Substitutions at the interface between a nanobody and a YdhG-like protein

The starting design was a nanobody modelled against a largely helical face of its target, a YdhG-like domain-containing protein. It sat with both its complementarity-determining regions (CDRs) and part of its framework against that surface. All structures and outcomes described here were computed, not measured in experiments.

Target sequence: MVQSRAANVDDFMQEVAPERRPALDRLRALCLERFGADSEVMAFGMPAYGDPKSPLVAFNSQKQHIAIYPGRAALDAFAERLAGVDRGGGCVRWKKPDKIDFDLLADILDHVRDTGRGGC

Starting nanobody sequence: EVQLVESGGGLVQPGRSLTLSCAASGFTFSNSFSGWYRQAPGKQRELVAAIYNEVLMYADSVKGRFTISRDNAKNSIYLQMNSLRPEDTALYYCARSDKTSSSWYRWYWGQGTQVTVSS

Here is the predicted structure of the unmutated complex.
């Protein structure tokens, strides 16, 4: 999987497969609402939010799935609601855009914003 | 049945303005993620503008010229397109997303309205 070389998030979105773009636009909107446009940067080839120097959350479109990285602490705090969700130590993943649970993600992002403890 | 119907497209000269409208029926979207996408010949569909709650998003190529707005009383979104350029020529689609009748978010798309900017 090749890390994006896009200079900004708008250019990153042009690299996303067309069928995934609306879902990532919505992820971006969730992040912008919670963290503000001033925090939006490209970090490690991904849109990232929360703190320009040390982002709290990021998301990406990977070959097999869409991933969001709120960090282990946030995911552990939501372990019960994440039962059955494809997750790693610091991320959650969805293969199909229409299966993304935006209500759960909104709550997780609120937690990251309110605690200041993220995965980036 | 949830439907989105776009209107307001047409042929205009460069520098002119158009207002696109998108009326929804079969579901009240309110502050749901909503946006305008466009597809020019030979190009992939791209986001033009989006609105979600109070968050506004614009493609770099339209910032300062286009304005998205929402009228919840009419269950509608609009795109004000000022200072139109030939490169704005495209089929413009309305898209809206919400939990309409299930526990999953659904995406709805209109049929598209053609905007052609030409001398």
């Amino acid at each position: 999987m090749v890390q994006s070389r896009a200079a900004n998030v708008d250019d990153f979105m042009q690299e996303v497969a067309p069928e995934r773009r609306p879902a990532l636009d919505r992820l971006r909107a969730l992040c912008l609402e919670r963290f503000g446009a001033d925090s939006e940067v490209m970090a490690f080839g991904m849109p990232a939010y929360g703190d320009p120097k040390s982002p709290l959350v990021a998301f990406n479109s990977q070959k097999q799935h869409i991933a969001i990285y709120p960090g282990r602490a946030a995911l552990d705090a939501f372990a019960e609601r994440l039962a059955g969700v494809d997750r790693g130590g610091g991320c959650v993943r969805w293969k199909k855009p229409d299966k993304i649970d935006f209500d759960l993600l909104a709550d997780i992002l609120d937690h990251v914003r309110d605690t200041g403890r993220g995965g980036c | 049945e949830v439907q989105l119907v776009e209107s307001g497209g047409g042929l205009v000269q460069p520098g002119r303005s158009l207002t696109l409208s998108c009326a929804a029926s079969g579901f009240t979207f309110s502050n749901s993620f909503s946006g305008w996408y466009r597809q020019a010949p030979g190009k992939q569909r791209e986001l033009v503008a989006a609105i979600y709650n109070e968050v506004l998003m614009y493609a770099d190529s339209v910032k300062g010229r286009f304005t998205i707005s929402r009228d919840n009383a009419k269950n509608s979104i609009y795109l004000q397109m000022n200072s139109l350029r030939p490169e704005d020529t495209a089929l413009y689609y309305c898209a809206r997303s919400d939990k309409t009748s299930s526990s999953w978010y659904r995406w709805y798309w209109g049929q598209g309205t053609q905007v052609t900017v030409s001398s």

Residues are numbered sequentially along each chain, not by an antibody scheme. The nanobody's Phe33, Tyr52 and Met57 gathered around Ala29 on a target helix, while its framework residues Tyr37, Leu47 and Trp109 covered target Pro22 and Asp25. CDR2 extended to target Glu33, and CDR3 reached across target Arg26 toward Phe102 and Asp103. Each trial was made on, and compared with, the best design so far, called the template.

The first trial, F33E in CDR1, was computed to be strongly unfavorable. The phenylalanine had rested against target Asp25, Arg26 and Ala29, and with glutamate the nanobody could not be placed reliably. Replacing a broad nonpolar ring with a negative charge beside target Asp25 probably cost both packing and electrostatic compatibility.

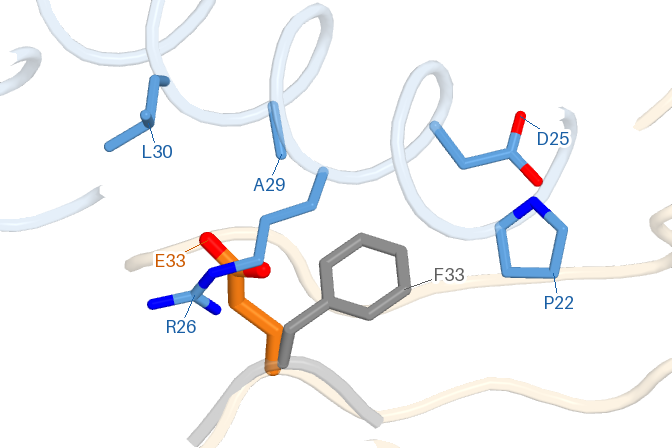
F33E overlaid on the template pose, with the old side chain in gray, the new one in orange, and target residues including Asp25, Arg26 and Ala29 in blue. These views use one predicted model apiece and draw its polar contacts as dashes; the text goes by what most predictions agree on, which may be fewer bonds.

The opposite charge, F33K, gave a much lower predicted affinity. No dependable binding arrangement emerged. Lysine might have complemented target Asp25, but target Arg26 was also adjacent. That both charges failed suggested that the site depended on close packing more than on ion pairing.

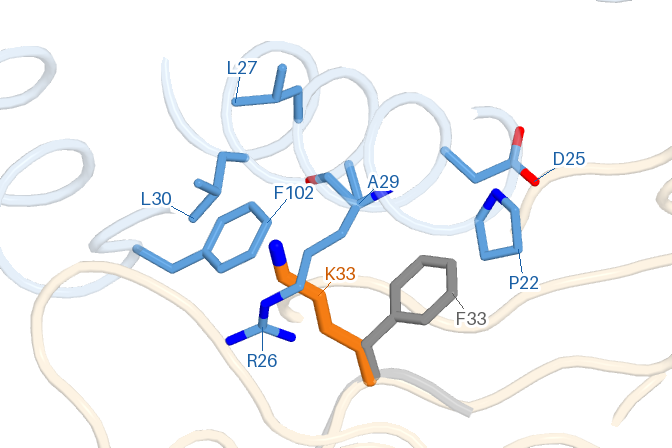
F33K overlaid on the template pose, near target Asp25, Arg26 and Ala29.

In CDR2, Y52S was predicted to be neutral. Tyrosine had lain against target Ala29 and Leu30, whereas serine only grazed Ala29, and the nanobody's Phe33 also lost its contact with that alanine. These contacts were apparently dispensable in this setting. The starting design remained the template.

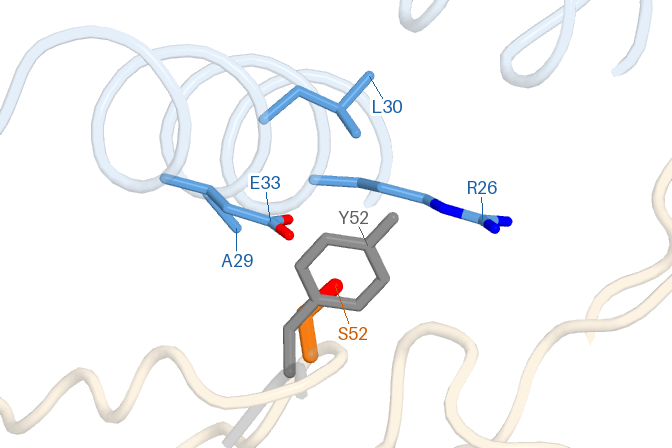
Y52S with target Arg26, Ala29, Leu30 and Glu33.

The CDR3 substitution S97D was computed to be favorable. Serine had scarcely reached target Arg26, but aspartate settled against it and formed a salt bridge. The gain most likely came from placing a short, negatively charged side chain beside the positive guanidinium group. Asp97 was carried forward in the new template.

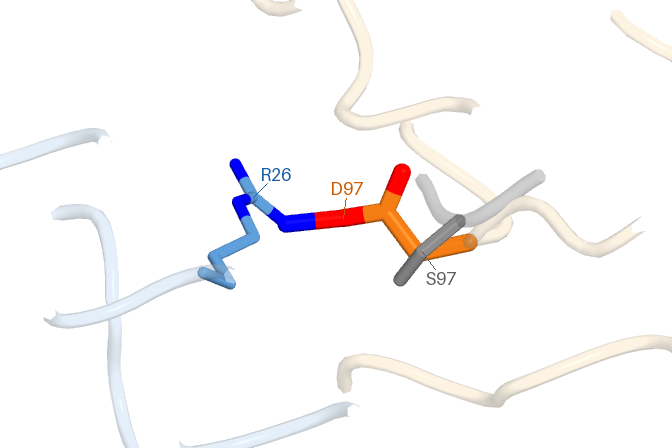
S97D with target Arg26.

Predicted affinity was far lower with F33P. The template's ring contacts with target Asp25, Arg26 and Ala29 gave way to an uncertain complex. Proline is nonpolar, but it lacks the reach of phenylalanine and restricts the backbone, and either property could have contributed.

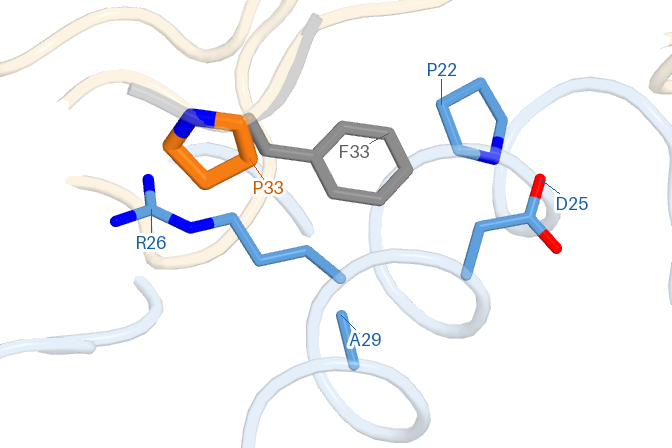
F33P overlaid on the template pose, near target Pro22, Asp25, Arg26 and Ala29.

The next trial, M57R in CDR2, was predicted to be highly deleterious. Methionine had fitted against target Asp25, Arg28 and Ala29, while the arginine variant had no well-defined position on the target. A bulky charged group was probably hard to accommodate there, particularly beside the positive target Arg28.

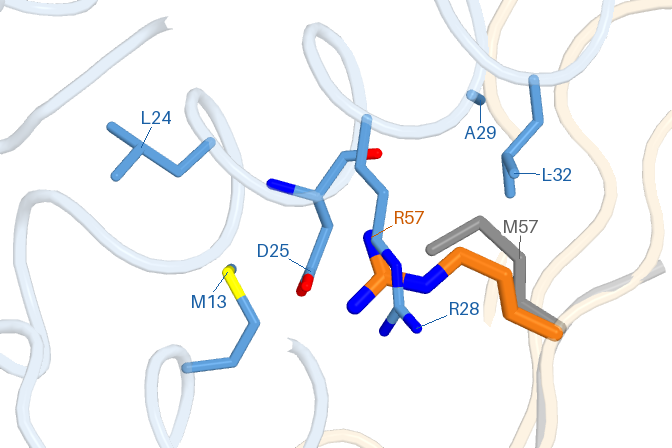
M57R overlaid on the template pose, near target Asp25, Arg28, Ala29 and Leu32.

With Y52R, predicted affinity fell sharply. In this template the tyrosine touched target Ala29, Leu30 and Glu33. Although arginine could in principle have paired with the glutamate, no trustworthy complex was obtained. Its charge may have been poorly suited to the nonpolar alanine and leucine, or repelled by nearby target Arg26.

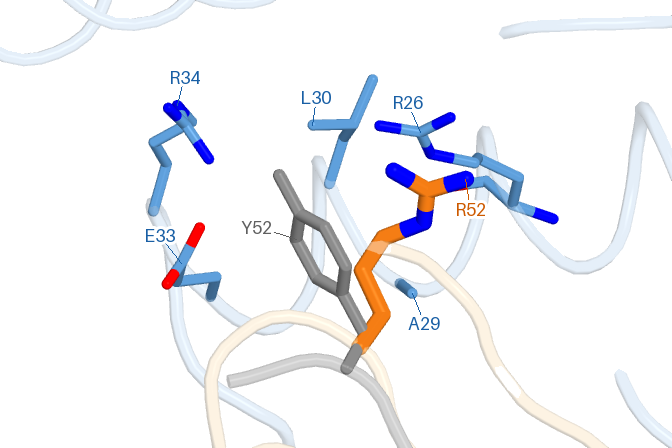
Y52R overlaid on the template pose, near target Arg26, Ala29, Leu30, Glu33 and Arg34.

D97L was computed to be very unfavorable. Leucine could not maintain the salt bridge to target Arg26, and the nanobody's placement became uncertain. Because the original serine had been tolerated without that bridge, the larger nonpolar side chain probably imposed a penalty of its own.

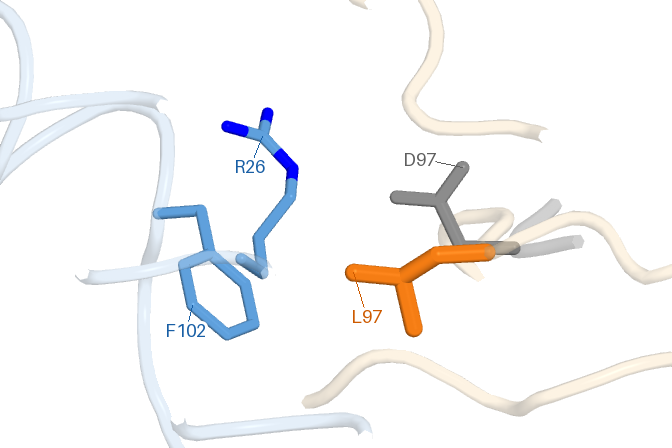
D97L with target Arg26 and Phe102.

The truncation F33A was predicted to be severely deleterious. A methyl group replaced the ring that had covered target Asp25, Arg26 and Ala29, and no reliable complex resulted. Since alanine introduces neither a charge nor proline's backbone constraint, this trial pointed more directly to a need for the ring itself.

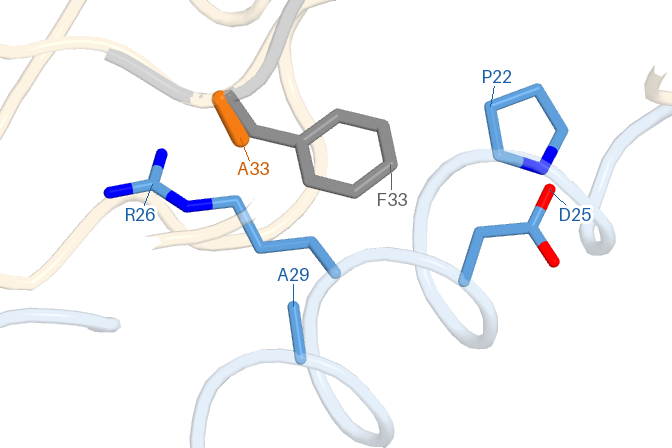
F33A overlaid on the template pose, near target Pro22, Asp25, Arg26 and Ala29.

Predicted affinity was higher with N53R in CDR2. Asparagine had made a hydrogen bond to target Glu33. Arginine kept the contact and formed a salt bridge, while the nanobody's Val55 gained contact with target Ala29. Charge pairing was the likely source of the benefit, and the contrast with Y52R showed how much the position of an arginine mattered. Arg53 joined Asp97 in the template.

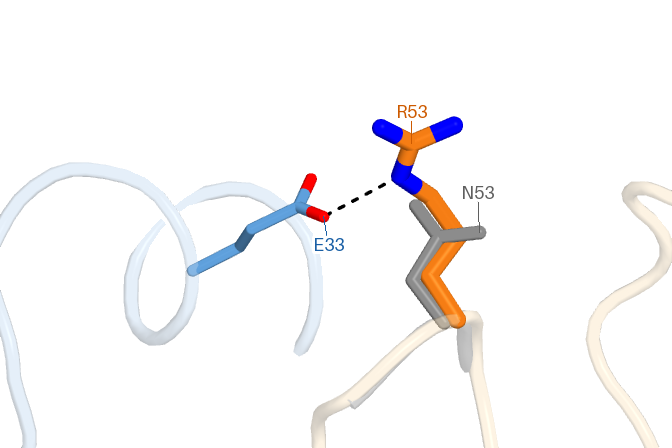
N53R with target Glu33.

At the neighboring position, Y52N was computed to be strongly unfavorable. Tyrosine had been touching target Arg26, Ala29 and Leu30, and the asparagine variant could not be positioned with confidence. Loss of the ring was an insufficient explanation, since serine had been tolerated, albeit in an earlier template. The contacts did not account for the difference.

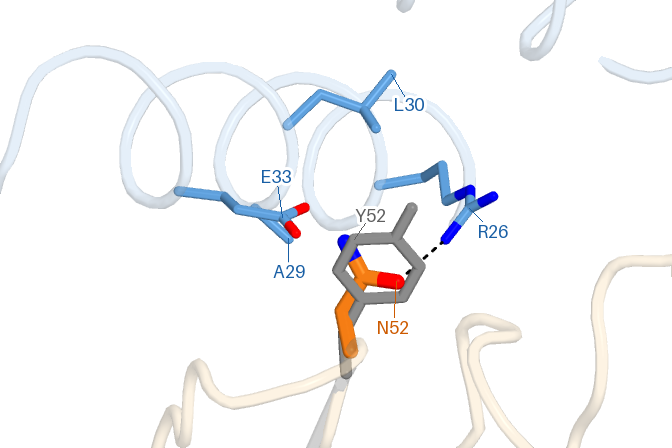
Y52N with target Arg26, Ala29, Leu30 and Glu33.

M57W lowered predicted affinity greatly. Methionine had nestled among target Asp25, Arg28, Ala29 and Leu32, but tryptophan yielded no convincing arrangement. Taken with M57R, this suggested a space suited to a slender, flexible, uncharged side chain, with too little room for a rigid indole.

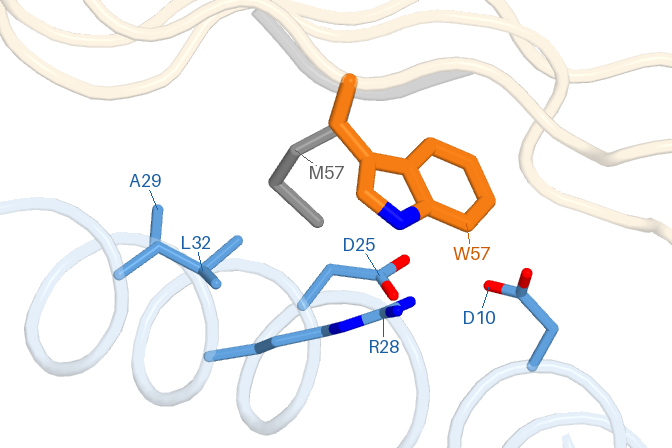
M57W overlaid on the template pose, near target Asp25, Arg28, Ala29 and Leu32.

In CDR3, W104E was predicted to be beneficial. Tryptophan had leaned on the target's Lys99, and glutamate preserved that contact while adding a salt bridge. It also came close to the like charge of target Asp98, but the attraction apparently outweighed the repulsion. The template now carried S97D/N53R/W104E.

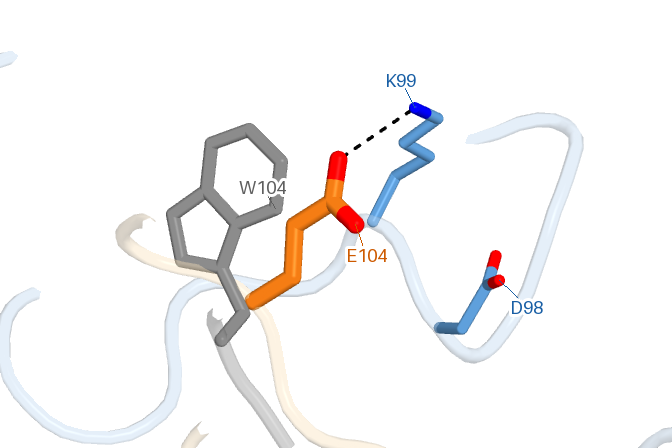
W104E with target Asp98 and Lys99.

Removing a hydroxyl group through Y52F left predicted affinity essentially unchanged. Phenylalanine stayed against target Ala29 and Leu30 but lacked tyrosine's contact with target Arg26. The hydroxyl therefore seemed to contribute little, and the template kept Tyr52.

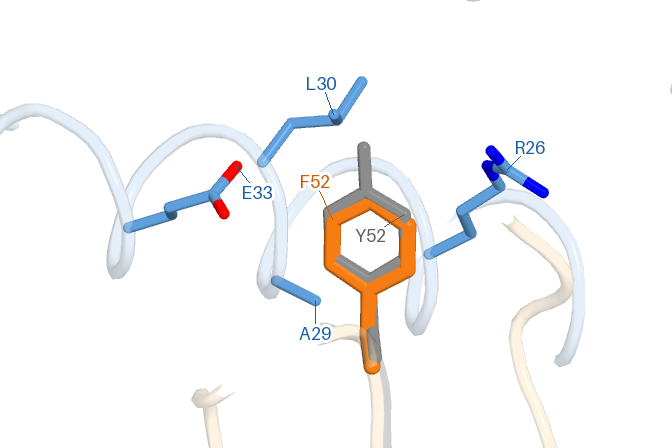
Y52F with target Arg26, Ala29, Leu30 and Glu33.

Adding a hydroxyl group through F33Y was computed to be highly unfavorable. Tyrosine still met target Asp25, Arg26 and Ala29. Elsewhere, the nanobody's Tyr105 lost contact with target Arg26 and gained a hydrogen bond to the backbone of target Asp103, while its Tyr52 gained contact with target Glu33. These mixed changes did not readily explain so large a penalty, although partial burial of the hydroxyl was one possible cause.

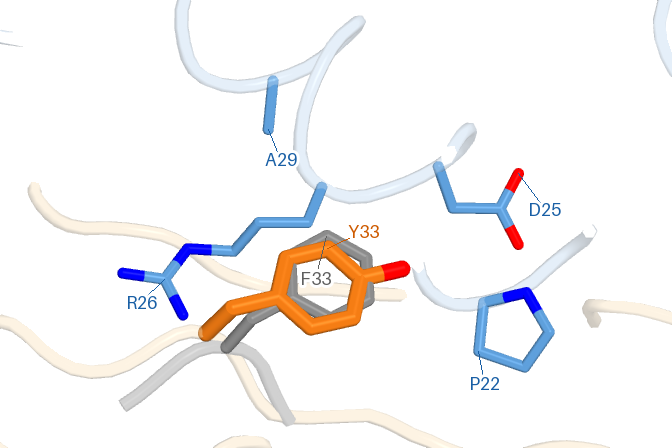
F33Y with target Pro22, Asp25, Arg26 and Ala29.

The CDR2 substitution E54T was predicted to be neutral. Glutamate had made no persistent contact with the target, and threonine only brushed target Glu33. The position appeared too peripheral for this change to matter, and the substitution was not retained.

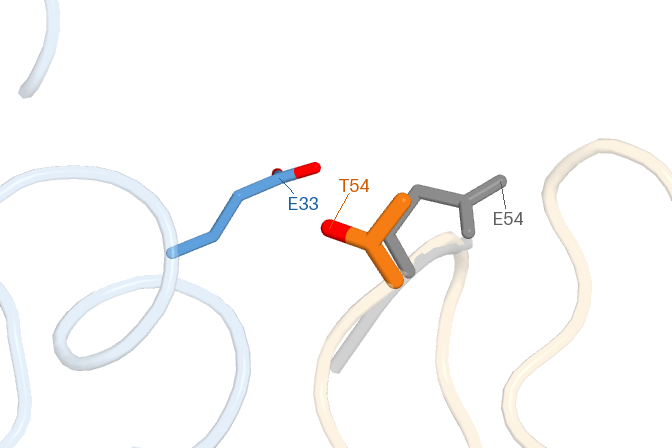
E54T with target Glu33.

Predicted affinity was about the same with S103G in CDR3. Serine had made glancing contact with target Ile100 and Asp101, which glycine did not sustain, and the nanobody's Gln44 lost contact with target Pro18. These interactions seemed to carry little weight, and the template was left as it stood.

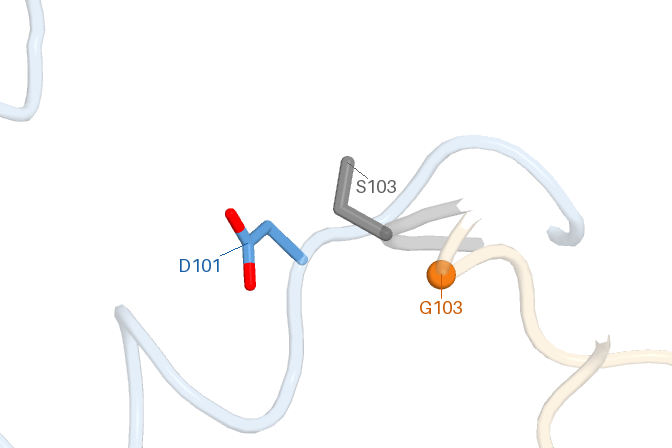
S103G with target Asp101.

The best design overall was thus N53R/S97D/W104E. Its predicted affinity was much higher than that of the starting nanobody, and its interface was modelled with confidence.

Final nanobody sequence: EVQLVESGGGLVQPGRSLTLSCAASGFTFSNSFSGWYRQAPGKQRELVAAIYREVLMYADSVKGRFTISRDNAKNSIYLQMNSLRPEDTALYYCARDDKTSSSEYRWYWGQGTQVTVSS

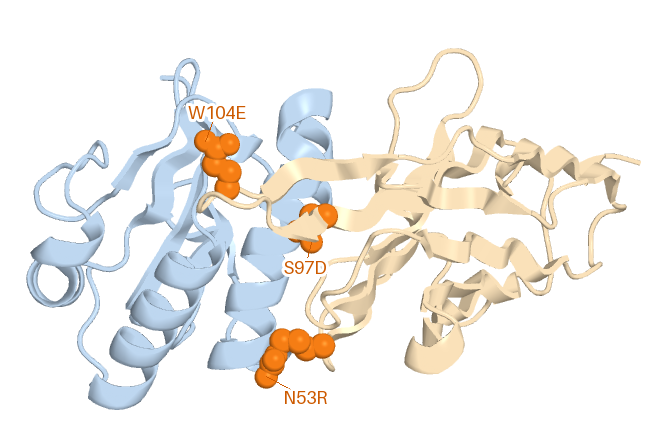
The whole final complex, with the target in pale blue, the nanobody in pale orange, and the side chains that differ from the start as orange spheres.

For this target, the predictions favored a closely fitted nonpolar center surrounded by complementary charges. At the center, the binder was best served by Phe33 and Met57 against the target helix bearing Asp25 and Ala29. Around them, the preferred side chains were arginine at binder position 53 for target Glu33, aspartate at 97 for target Arg26, and glutamate at 104 for target Lys99. The final model also retained a hydrogen bond from binder Tyr37 to target Asp25, contacts from binder Lys99 and Tyr105 to target Asp103, and binder Trp107 and Trp109 over target Pro22, although none of these positions was varied.

The predictions argued against charged or smaller residues at binder position 33, where even tyrosine fared badly, against arginine or tryptophan at 57, and against leucine at 97. Position 52 accepted tyrosine, phenylalanine or serine but not arginine or asparagine, while the changes tried at 54 and 103 made little difference. The favored approach was to preserve the central packing and add an opposite charge where a binder side chain at its rim already approached a charged target residue.